# Fitting an antibody to the helices of the ATP synthase epsilon chain

How does a binder grip a surface where oily side chains sit among charged ones? This largely helical site on the ATP synthase epsilon chain, from the Terrabacteria group, mixes leucines and isoleucines with lysines and glutamates. All structures and effects here are predictions, with no binding measurements behind them.

Target: MAKIHCRIITPQKLYREFDSDILTIETTEGQRGILPNHMPLVASLVIGKLSSVLDGEREEYAITGGLFYFRENKAEILVDAIESKEEIDLARAEQAKNRAEERIQHKREDIDLRRAEVALKKALNRIRVSKL

Starting antibody Fv: VH: QVQLQQSGAELMKPGASVKISCKATGYIFTLGAIEWVKQRPGHGLEWIGEINLIFDTIHYNEKFKGKATFTADKSSNTAYMQLSSLTSEDSAVYYCARLPLFSLFGSGYWGQGTSVTVSS VL: DIKMTQSPSSMYASLGERVTITCKASQDIKNFLNWFQQKPGKSPKTLIYRADNLEDGVPSRFSGSGSGQDYSLTISSLEYEDMGIYYCLQNNGLLYTFGSGTKLEIK

The predicted pose of the binder on its target:
């Protein structure tokens, strides 16, 4: 059966390279399922979840946004930051959540509020992925 | 400061549908989740499901799939639960709530409850 | 689904007594355990979240403890206003589960 060949790349390194039967991504236009032989696609990724299934085994990742390129059964996934379900430190994610909440409670500038809301969403995303 | 204000009591006929509203004030609605909970006399609390506005996800307790449907109107900061094909077993008090994991700016909060009575 | 076994189902206690209510989960819930109090005719009120964090405005005589599968709510010195029904809720994963409740009555 055809597989998707996946490369996940951060600014610092090639994070992982693997095959997948199905990728599920969260884009600015919504959740998308990517199967082998899917049409070429370029999509902007949101702070959200990336899921991969290979031979019935599911892998879950928390990402902080990026770009998704797909062509000829190859997926290039460019993300600012990524952690697998297993890599997430729940205690640190909860501390990040608490810090972001304090900033929102005490901030009066729109720019600072938006940064704090983004930080909160990143922390909550890590927490929800860790629970899967 | 945070309030969840639910719609009023409903008296319904079997087979009908009812839509319960939950208006949120005092926090950023899209940075939270709303839980729906059923309480029948003598049966305690039952979790129906969650609408999560942070990530735009909905999860139902399997027992309530096909019975309950969640929606939200972000412009009015209001969540809704529709109950379909009502029977006497649906007679209960229904709560909306914010539970602590996705509860921002303090403690978890519960609405005042909406009584639904399904008469014969 | 994760099952929650709450004990006891009901109890009587005297004013000033130390009261302990327990919840056991069918699997590790990573301290995603919450406690609620419901007084007659009222909505539930959150007491404890994340196993051992006291909600603002809840008297310090309430405390939570436990980890893994085993969790407890303790009232260090029972007061008349503590009568009601207590529920635990696990919120680990996507599907949440309430315990069956503990009715607390004062002798």
């Amino acid at each position: 059966m055809a597989k998707i060949h996946c490369r996940i790349i951060t600014p610092q390194k090639l994070y992982r390279e693997f095959d997948s039967d199905i990728l599920t991504i969260e884009t600015t236009e919504g959740q998308r399922g990517i199967l082998p032989n899917h049409m070429p696609l370029v999509a902007s990724l949101v702070i959200g979840k990336l899921s991969s299934v290979l031979d019935g085994e599911r892998e879950e990742y928390a990402i902080t946004g990026g770009l998704f390129y797909f062509r000829e059964n190859k997926a290039e996934i460019l993300v600012d930051a990524i952690e697998s379900k297993e890599e997430i430190d729940l205690a640190r994610a909860e501390q990040a959540k608490n810090r972001a909440e304090e900033r929102i409670q005490h901030k009066r500038e729109d720019i600072d509020l938006r940064r704090a809301e983004v930080a909160l969403k990143k922390a909550l995303n890590r927490i929800r992925v860790s629970k899967l | 400061q945070v309030q969840l204000q639910q719609s009023g009591a409903e008296l319904m006929k079997p087979g009908a549908s009812v839509k319960i509203s939950c208006k949120a004030t005092g926090y950023i609605f899209t940075l939270g989740a709303i839980e729906w909970v059923k309480q029948r006399p003598g049966h305690g609390l039952e979790w129906i499901g969650e609408i999560n506005l942070i990530f735009d996800t909905i999860h139902y307790n399997e027992k309530f799939k096909g019975k309950a449907t969640f929606t939200a109107d972000k412009s009015s900061n209001t969540a809704y639960m529709q109950l379909s094909s009502l029977t006497s077993e649906d007679s209960a008090v229904y709560y909306c709530a914010r539970l602590p994991l996705f509860s921002l700016f303090g403690s978890g909060y519960w609405g005042q409850g909406t009584s639904v009575t399904v008469s014969s | 689904d994760i099952k929650m076994t709450q004990s006891p189902s009901s109890m009587y206690a005297s004013l000033g007594e130390r009261v302990t209510i327990t919840c056991k989960a069918s699997q590790d819930i990573k301290n995603f355990l919450n406690w609620f109090q419901q007084k007659p005719g009222k909505s539930p009120k959150t007491l404890i979240y994340r196993a051992d964090n006291l909600e603002d405005g809840v008297p310090s005589r309430f405390s939570g403890s436990g980890s893994g599968q085993d969790y407890s709510l303790t009232i260090s010195s029972l007061e008349y206003e503590d009568m009601g029904i207590y529920y635990c809720l696990q919120n680990n994963g996507l599907l949440y589960t309430f315990g069956s409740g503990t009715k607390l009555e004062i002798k």

H: and L: mark the binder's heavy and light chains, and unprefixed residues belong to the target. Numbering is sequential along each chain. Each mutant is built on the current lead, at first the starting design, and compared with it.

## Along the target's C-terminal helix

What does H:L101I/H:S103Y/L:N91D do, given that H:L101 rests against I127 and K131, H:S103 grazes E101, and L:N91 makes a backbone hydrogen bond with K131? The mutant ranks about the same, so the lead stays. Isoleucine and aspartate preserve the old contacts, and tyrosine only brushes K97 and E101, which probably explains the tie.

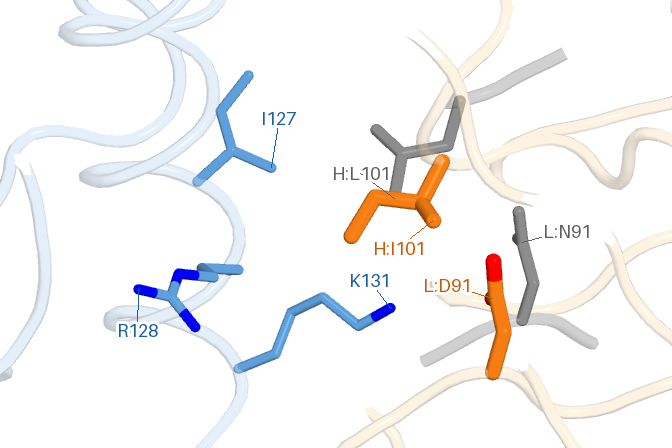
H:L101I and L:N91D beside I127, R128 and K131, with old side chains gray, new ones orange and target residues blue. In every panel, a dashed line is a polar contact in that particular model; the text follows the consensus of the predictions, so the two can differ.

How about H:L101K/L:N91L/L:N92Y, which changes two of those positions and L:N92, a marginal neighbor of K131? The predicted loss is large, and the complex cannot be modelled reliably. Lysine may be unwelcome beside oily I127 and positive K131, though any of the changes could contribute.

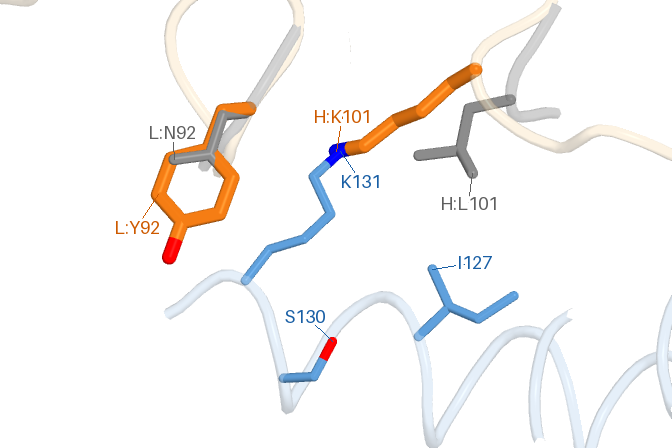
H:L101K and L:N92Y near I127, S130 and K131, overlaid on the lead's pose.

H:L31 contacts E117, while H:F55 lies across K121, L124, N125 and R128. What follows from H:L31K/H:F55Q/H:L101Y, which also replaces the leucine against I127 and K131? It ranks far worse, with no dependable placement. Exchanging a broad ring for a polar amide is one plausible cause among several.

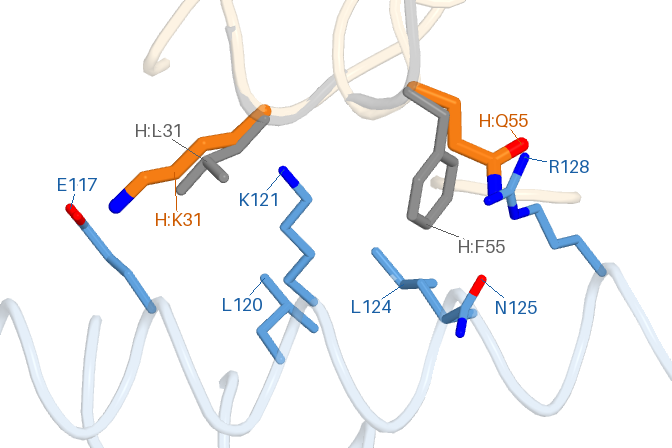
H:F55Q and H:L31K near E117, K121, L124 and R128, overlaid on the lead's pose.

H:I54 touches K121 and L124. What happens with H:I54E alone? Predicted binding is much weaker, and the binding mode becomes uncertain. Glutamate could in principle pair with K121, but covering L124 with a nonpolar group seems to matter more.

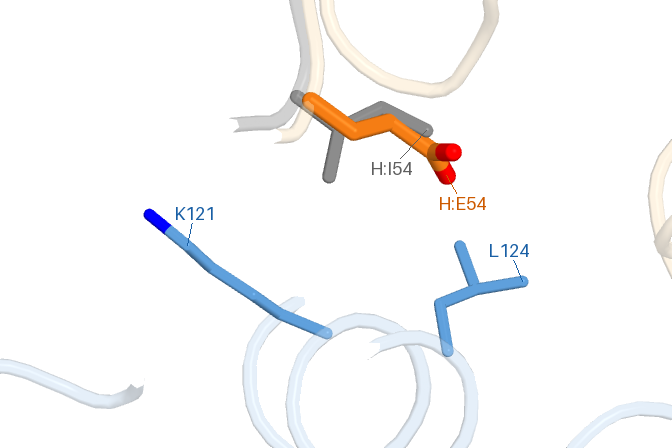
H:I54E near K121 and L124, overlaid on the lead's pose.

## The CDR3 loops and their neighbors

H:L104 meets E101 and L120, H:F105 meets I104 and Q105, and L:N92 skims K131. How does H:L104V/H:F105L/L:N92H fare? It outperforms the lead in silico and takes its place. Valine keeps the old partners, leucine contacts Q105 and E101 with a backbone hydrogen bond to the latter, and histidine lightly touches K131 and L132. Elsewhere H:F102 reaches K131, H:S103 gains a backbone hydrogen bond with K97, and L:R50 presses against E94. Smaller side chains may let the heavy loop settle closer, but the changes share the credit.

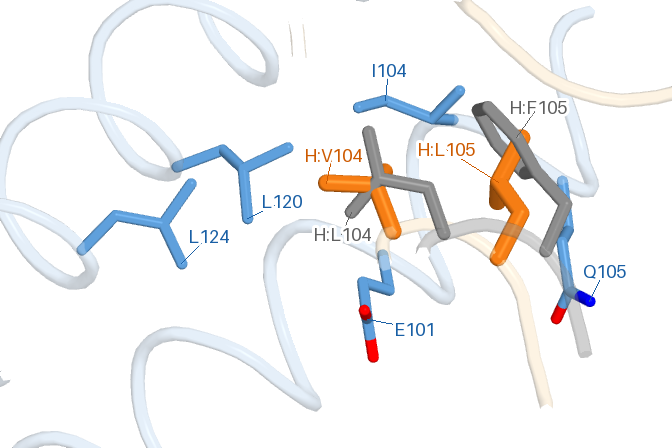
H:F105L and H:L104V among E101, I104, Q105 and L120.

Now H:L105 sits against E101 and Q105, and L:G93 bonds to K131 backbone to backbone. What is the effect of H:L105Q/L:G93Y? The mutant ranks far worse and has no trustworthy docked structure. Glycine may allow a close approach that tyrosine prevents, or the leucine's nonpolar surface may be missed.

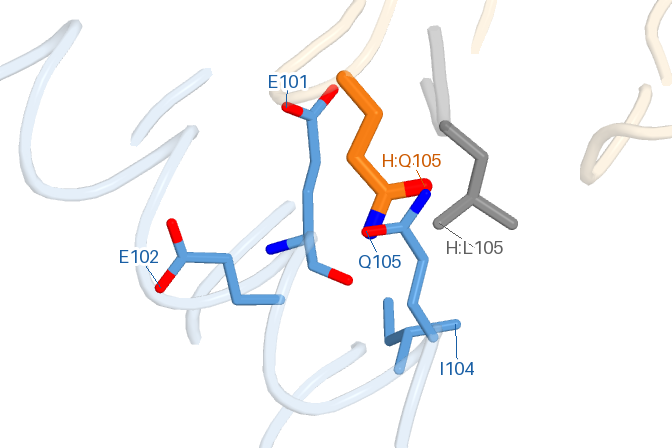
H:L105Q near E101, I104 and Q105, overlaid on the lead's pose.

L:F32 leans on L90 and K131. What does L:F32L do there? It brings a large predicted loss, leaving the arrangement in doubt. Leucine is also hydrophobic, so size and shape are the likely issue: a flat ring can cover both L90 and the hydrocarbon stem of the lysine.

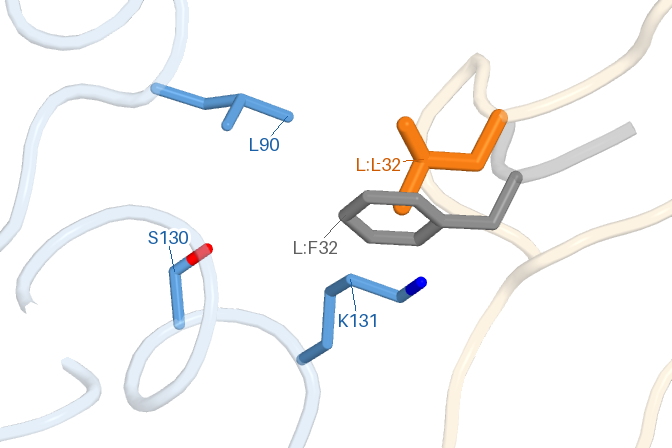
L:F32L beside L90, S130 and K131.

Consider H:I54H/L:F32M/L:R50P. What comes of replacing the isoleucine on K121 and L124, the ring on L90 and K131, and an arginine that touches L90 and forms a salt bridge with E94? The mutant badly underperforms in silico, without a credible pose. Proline cannot supply the salt bridge and methionine has no ring, so several losses may add up.

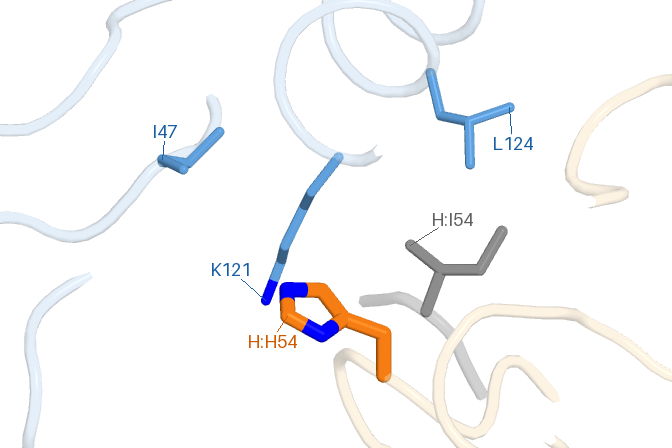
H:I54H near I47, K121 and L124, overlaid on the lead's pose.

## Heavy-chain and light-chain contact patches

In the current lead, H:L31 touches L120 and H:L105 touches E101 and Q105. Where does H:L31Y/H:L105K land? It ranks far worse, and its contacts cannot be read with confidence. Tyrosine may crowd the helix, or lysine may be a poor substitute for leucine despite the nearby E101.

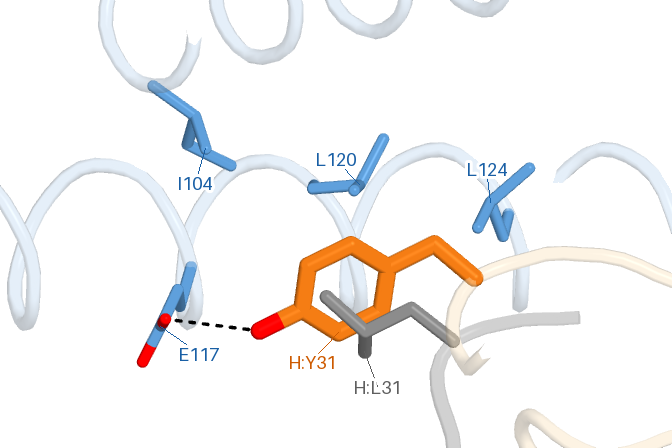
H:L31Y near I104, E117, L120 and L124.

What about H:F55V/L:R50K, at the ring spanning K121 to R128 and the arginine paired with E94? Predicted binding is far weaker, with no convincing complex. Lysine retains the charge but has less reach, and valine probably covers too little of the helix; their effects cannot be separated.

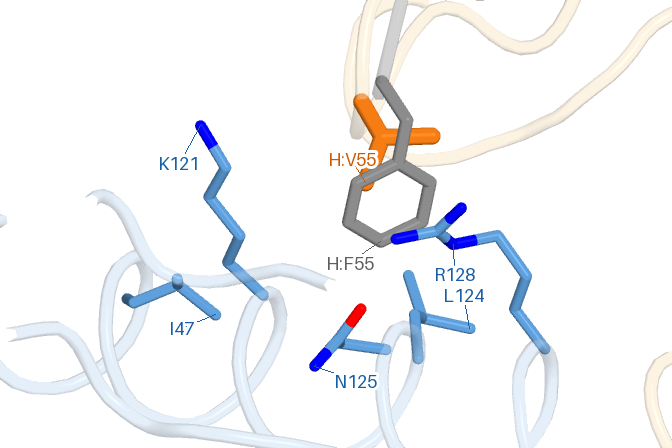
H:F55V near K121, L124, N125 and R128.

H:P100 and H:L101 make backbone hydrogen bonds with K97, H:L101 also contacts I127 and K131, and L:F32 meets L90 and K131. How does H:P100G/H:L101I/L:F32L compare? Again the predicted loss is large and the placement unreliable. L:F32L did this by itself, so the result says little about the heavy-chain changes.

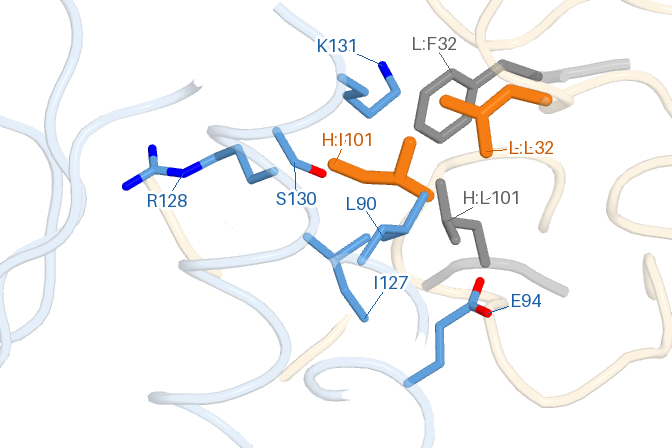
H:L101I and L:F32L near L90, I127 and K131, overlaid on the lead's pose.

What does H:I54L/H:V104L yield, with H:I54 on K121 and L124 and H:V104 on E101 and L120? The mutant ranks worse. H:L54 keeps the same partners, while H:L104 trades L120 for Q105 and gains a backbone hydrogen bond with E101. H:L101 slips off K131, and L:R50 fits less closely against E94. A subtly altered fit may be responsible, though neither change is tested alone.

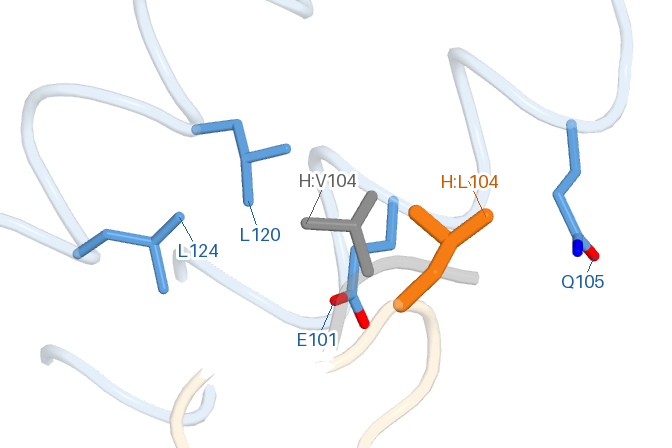
H:V104L among E101, Q105, L120 and L124.

Back at the ring against L90 and K131, what does L:F32W do? It gives a predicted gain and becomes the current lead. Tryptophan keeps both partners, although the H:S103 bond to K97 and the snug fit of L:R50 against E94 are lost. Taken with the leucine result, this suggests the spot rewards a broad aromatic face.

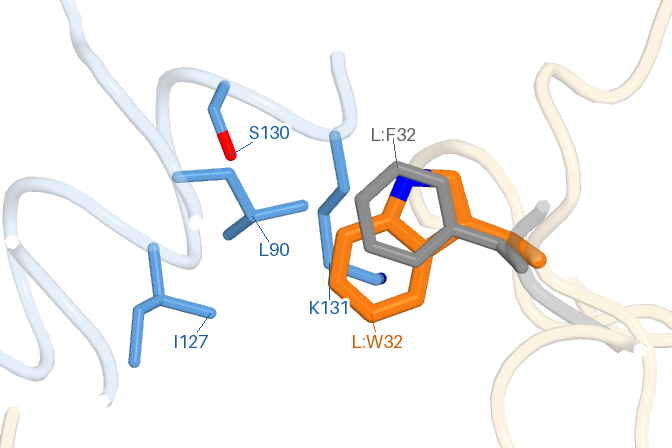
L:F32W beside L90, I127, S130 and K131.

## The rim of the interface

L:L94 touches L132, L:Y96 hydrogen-bonds to K131, and H:F55 still spans K121 to R128. What results from H:F55N/L:L94Y/L:Y96R? It underperforms heavily in silico, and no clear pose emerges. Arginine may repel K131, and asparagine covers little surface. Every replacement of H:F55 has fared poorly, but always alongside other changes.

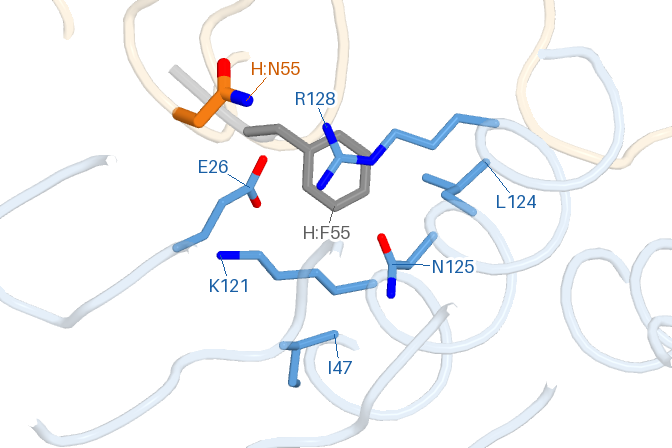
H:F55N near K121, L124, N125 and R128, overlaid on the lead's pose.

H:V104 now contacts only L120. What does H:V104H make of that position? Predicted binding is essentially unchanged, and the lead is kept. Histidine leaves L120 and just grazes E101, suggesting that the valine's contact contributes little here.

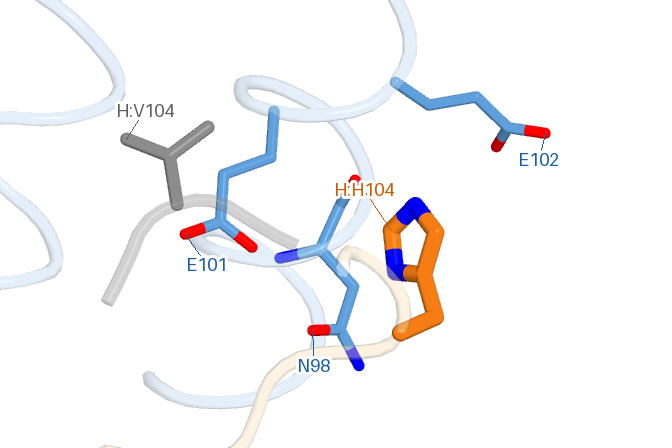
H:V104H near N98, E101 and E102, with the lead overlaid on the new pose.

How does H:L31I/L:L94E fare, when H:L31 lies against E117 and L120 and L:L94 against L132? It ranks better and is carried forward. Glutamate keeps the L132 contact and adds a salt bridge with K49. H:I31 has no lasting contact, but H:F29 takes over E117 and L120. The charge pair is an appealing explanation, though the heavy-chain rearrangement could also help.

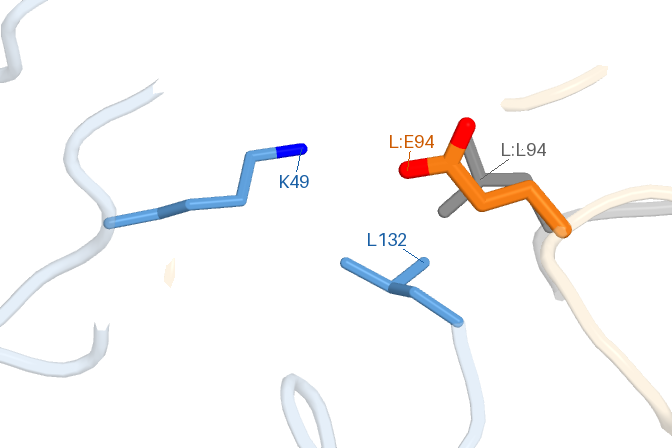
L:L94E beside K49 and L132.

L:H92 hydrogen-bonds to the backbone of K131. What happens with L:H92W? Predicted binding is much weaker, and the binder shifts. Tryptophan lies against L90 and K131 without the old bond. H:I31 reaches E117 and L:W32 bonds to E94, but H:F29 leaves E117 and L120, and H:L101 leaves I127. The bulkier ring seems to win local contact at the expense of the wider fit.

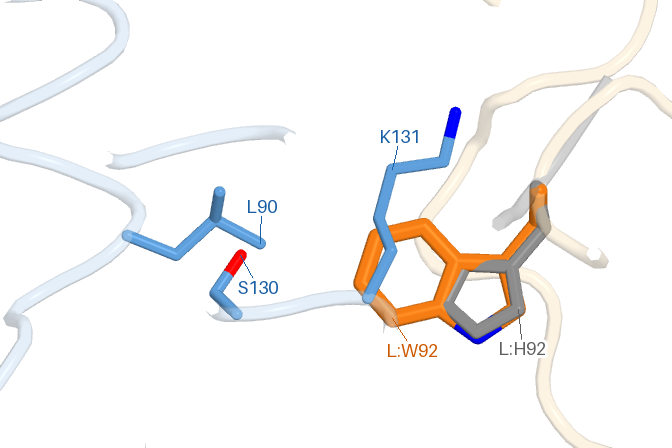
L:H92W near L90, S130 and K131, with the lead overlaid on the new pose.

## What this target wants

The best design carries H:L31I/H:L104V/H:F105L/L:F32W/L:N92H/L:L94E. It ranks far better than the start, and its interface is modelled with confidence.

Its sequence: VH: QVQLQQSGAELMKPGASVKISCKATGYIFTIGAIEWVKQRPGHGLEWIGEINLIFDTIHYNEKFKGKATFTADKSSNTAYMQLSSLTSEDSAVYYCARLPLFSVLGSGYWGQGTSVTVSS VL: DIKMTQSPSSMYASLGERVTITCKASQDIKNWLNWFQQKPGKSPKTLIYRADNLEDGVPSRFSGSGSGQDYSLTISSLEYEDMGIYYCLQNHGELYTFGSGTKLEIK

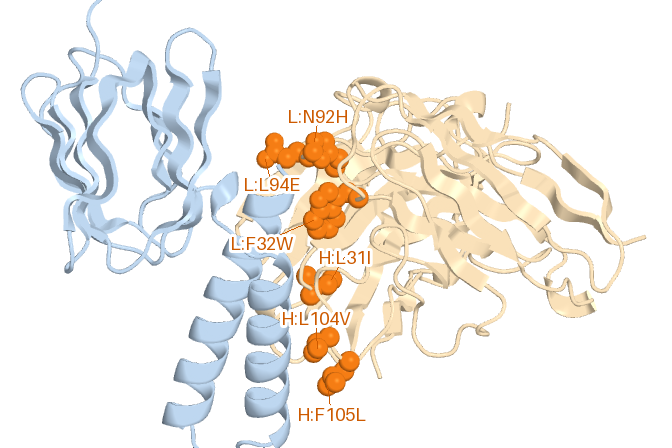
The whole complex, with the target pale blue, the binder pale orange and side chains that differ from the start as orange spheres.

The predictions favor nonpolar coverage of the C-terminal helix: H:I54, H:F55 and H:F102 around L124, H:L101 against I127 and K131, and H:F29 over E117 and L120. H:L105 adds contact with Q105, while H:104 accepts either valine or histidine.

On the light chain, they favor a large aromatic at L:32, with tryptophan the best tried, and a hydrogen-bonding loop around K131 formed by L:N91, L:H92, L:G93 and L:Y96. Opposite charges flank this region, L:R50 with E94 and L:E94 with K49. L:K30 remains near the like-charged K85, and no mutant addresses it.

The clearest things to avoid, by these predictions, are glutamate at H:54, leucine at L:32 and tryptophan at L:92. Replacing H:F55, L:R50 or L:G93, or making H:105 polar, also looks risky, though that evidence comes only from combined changes.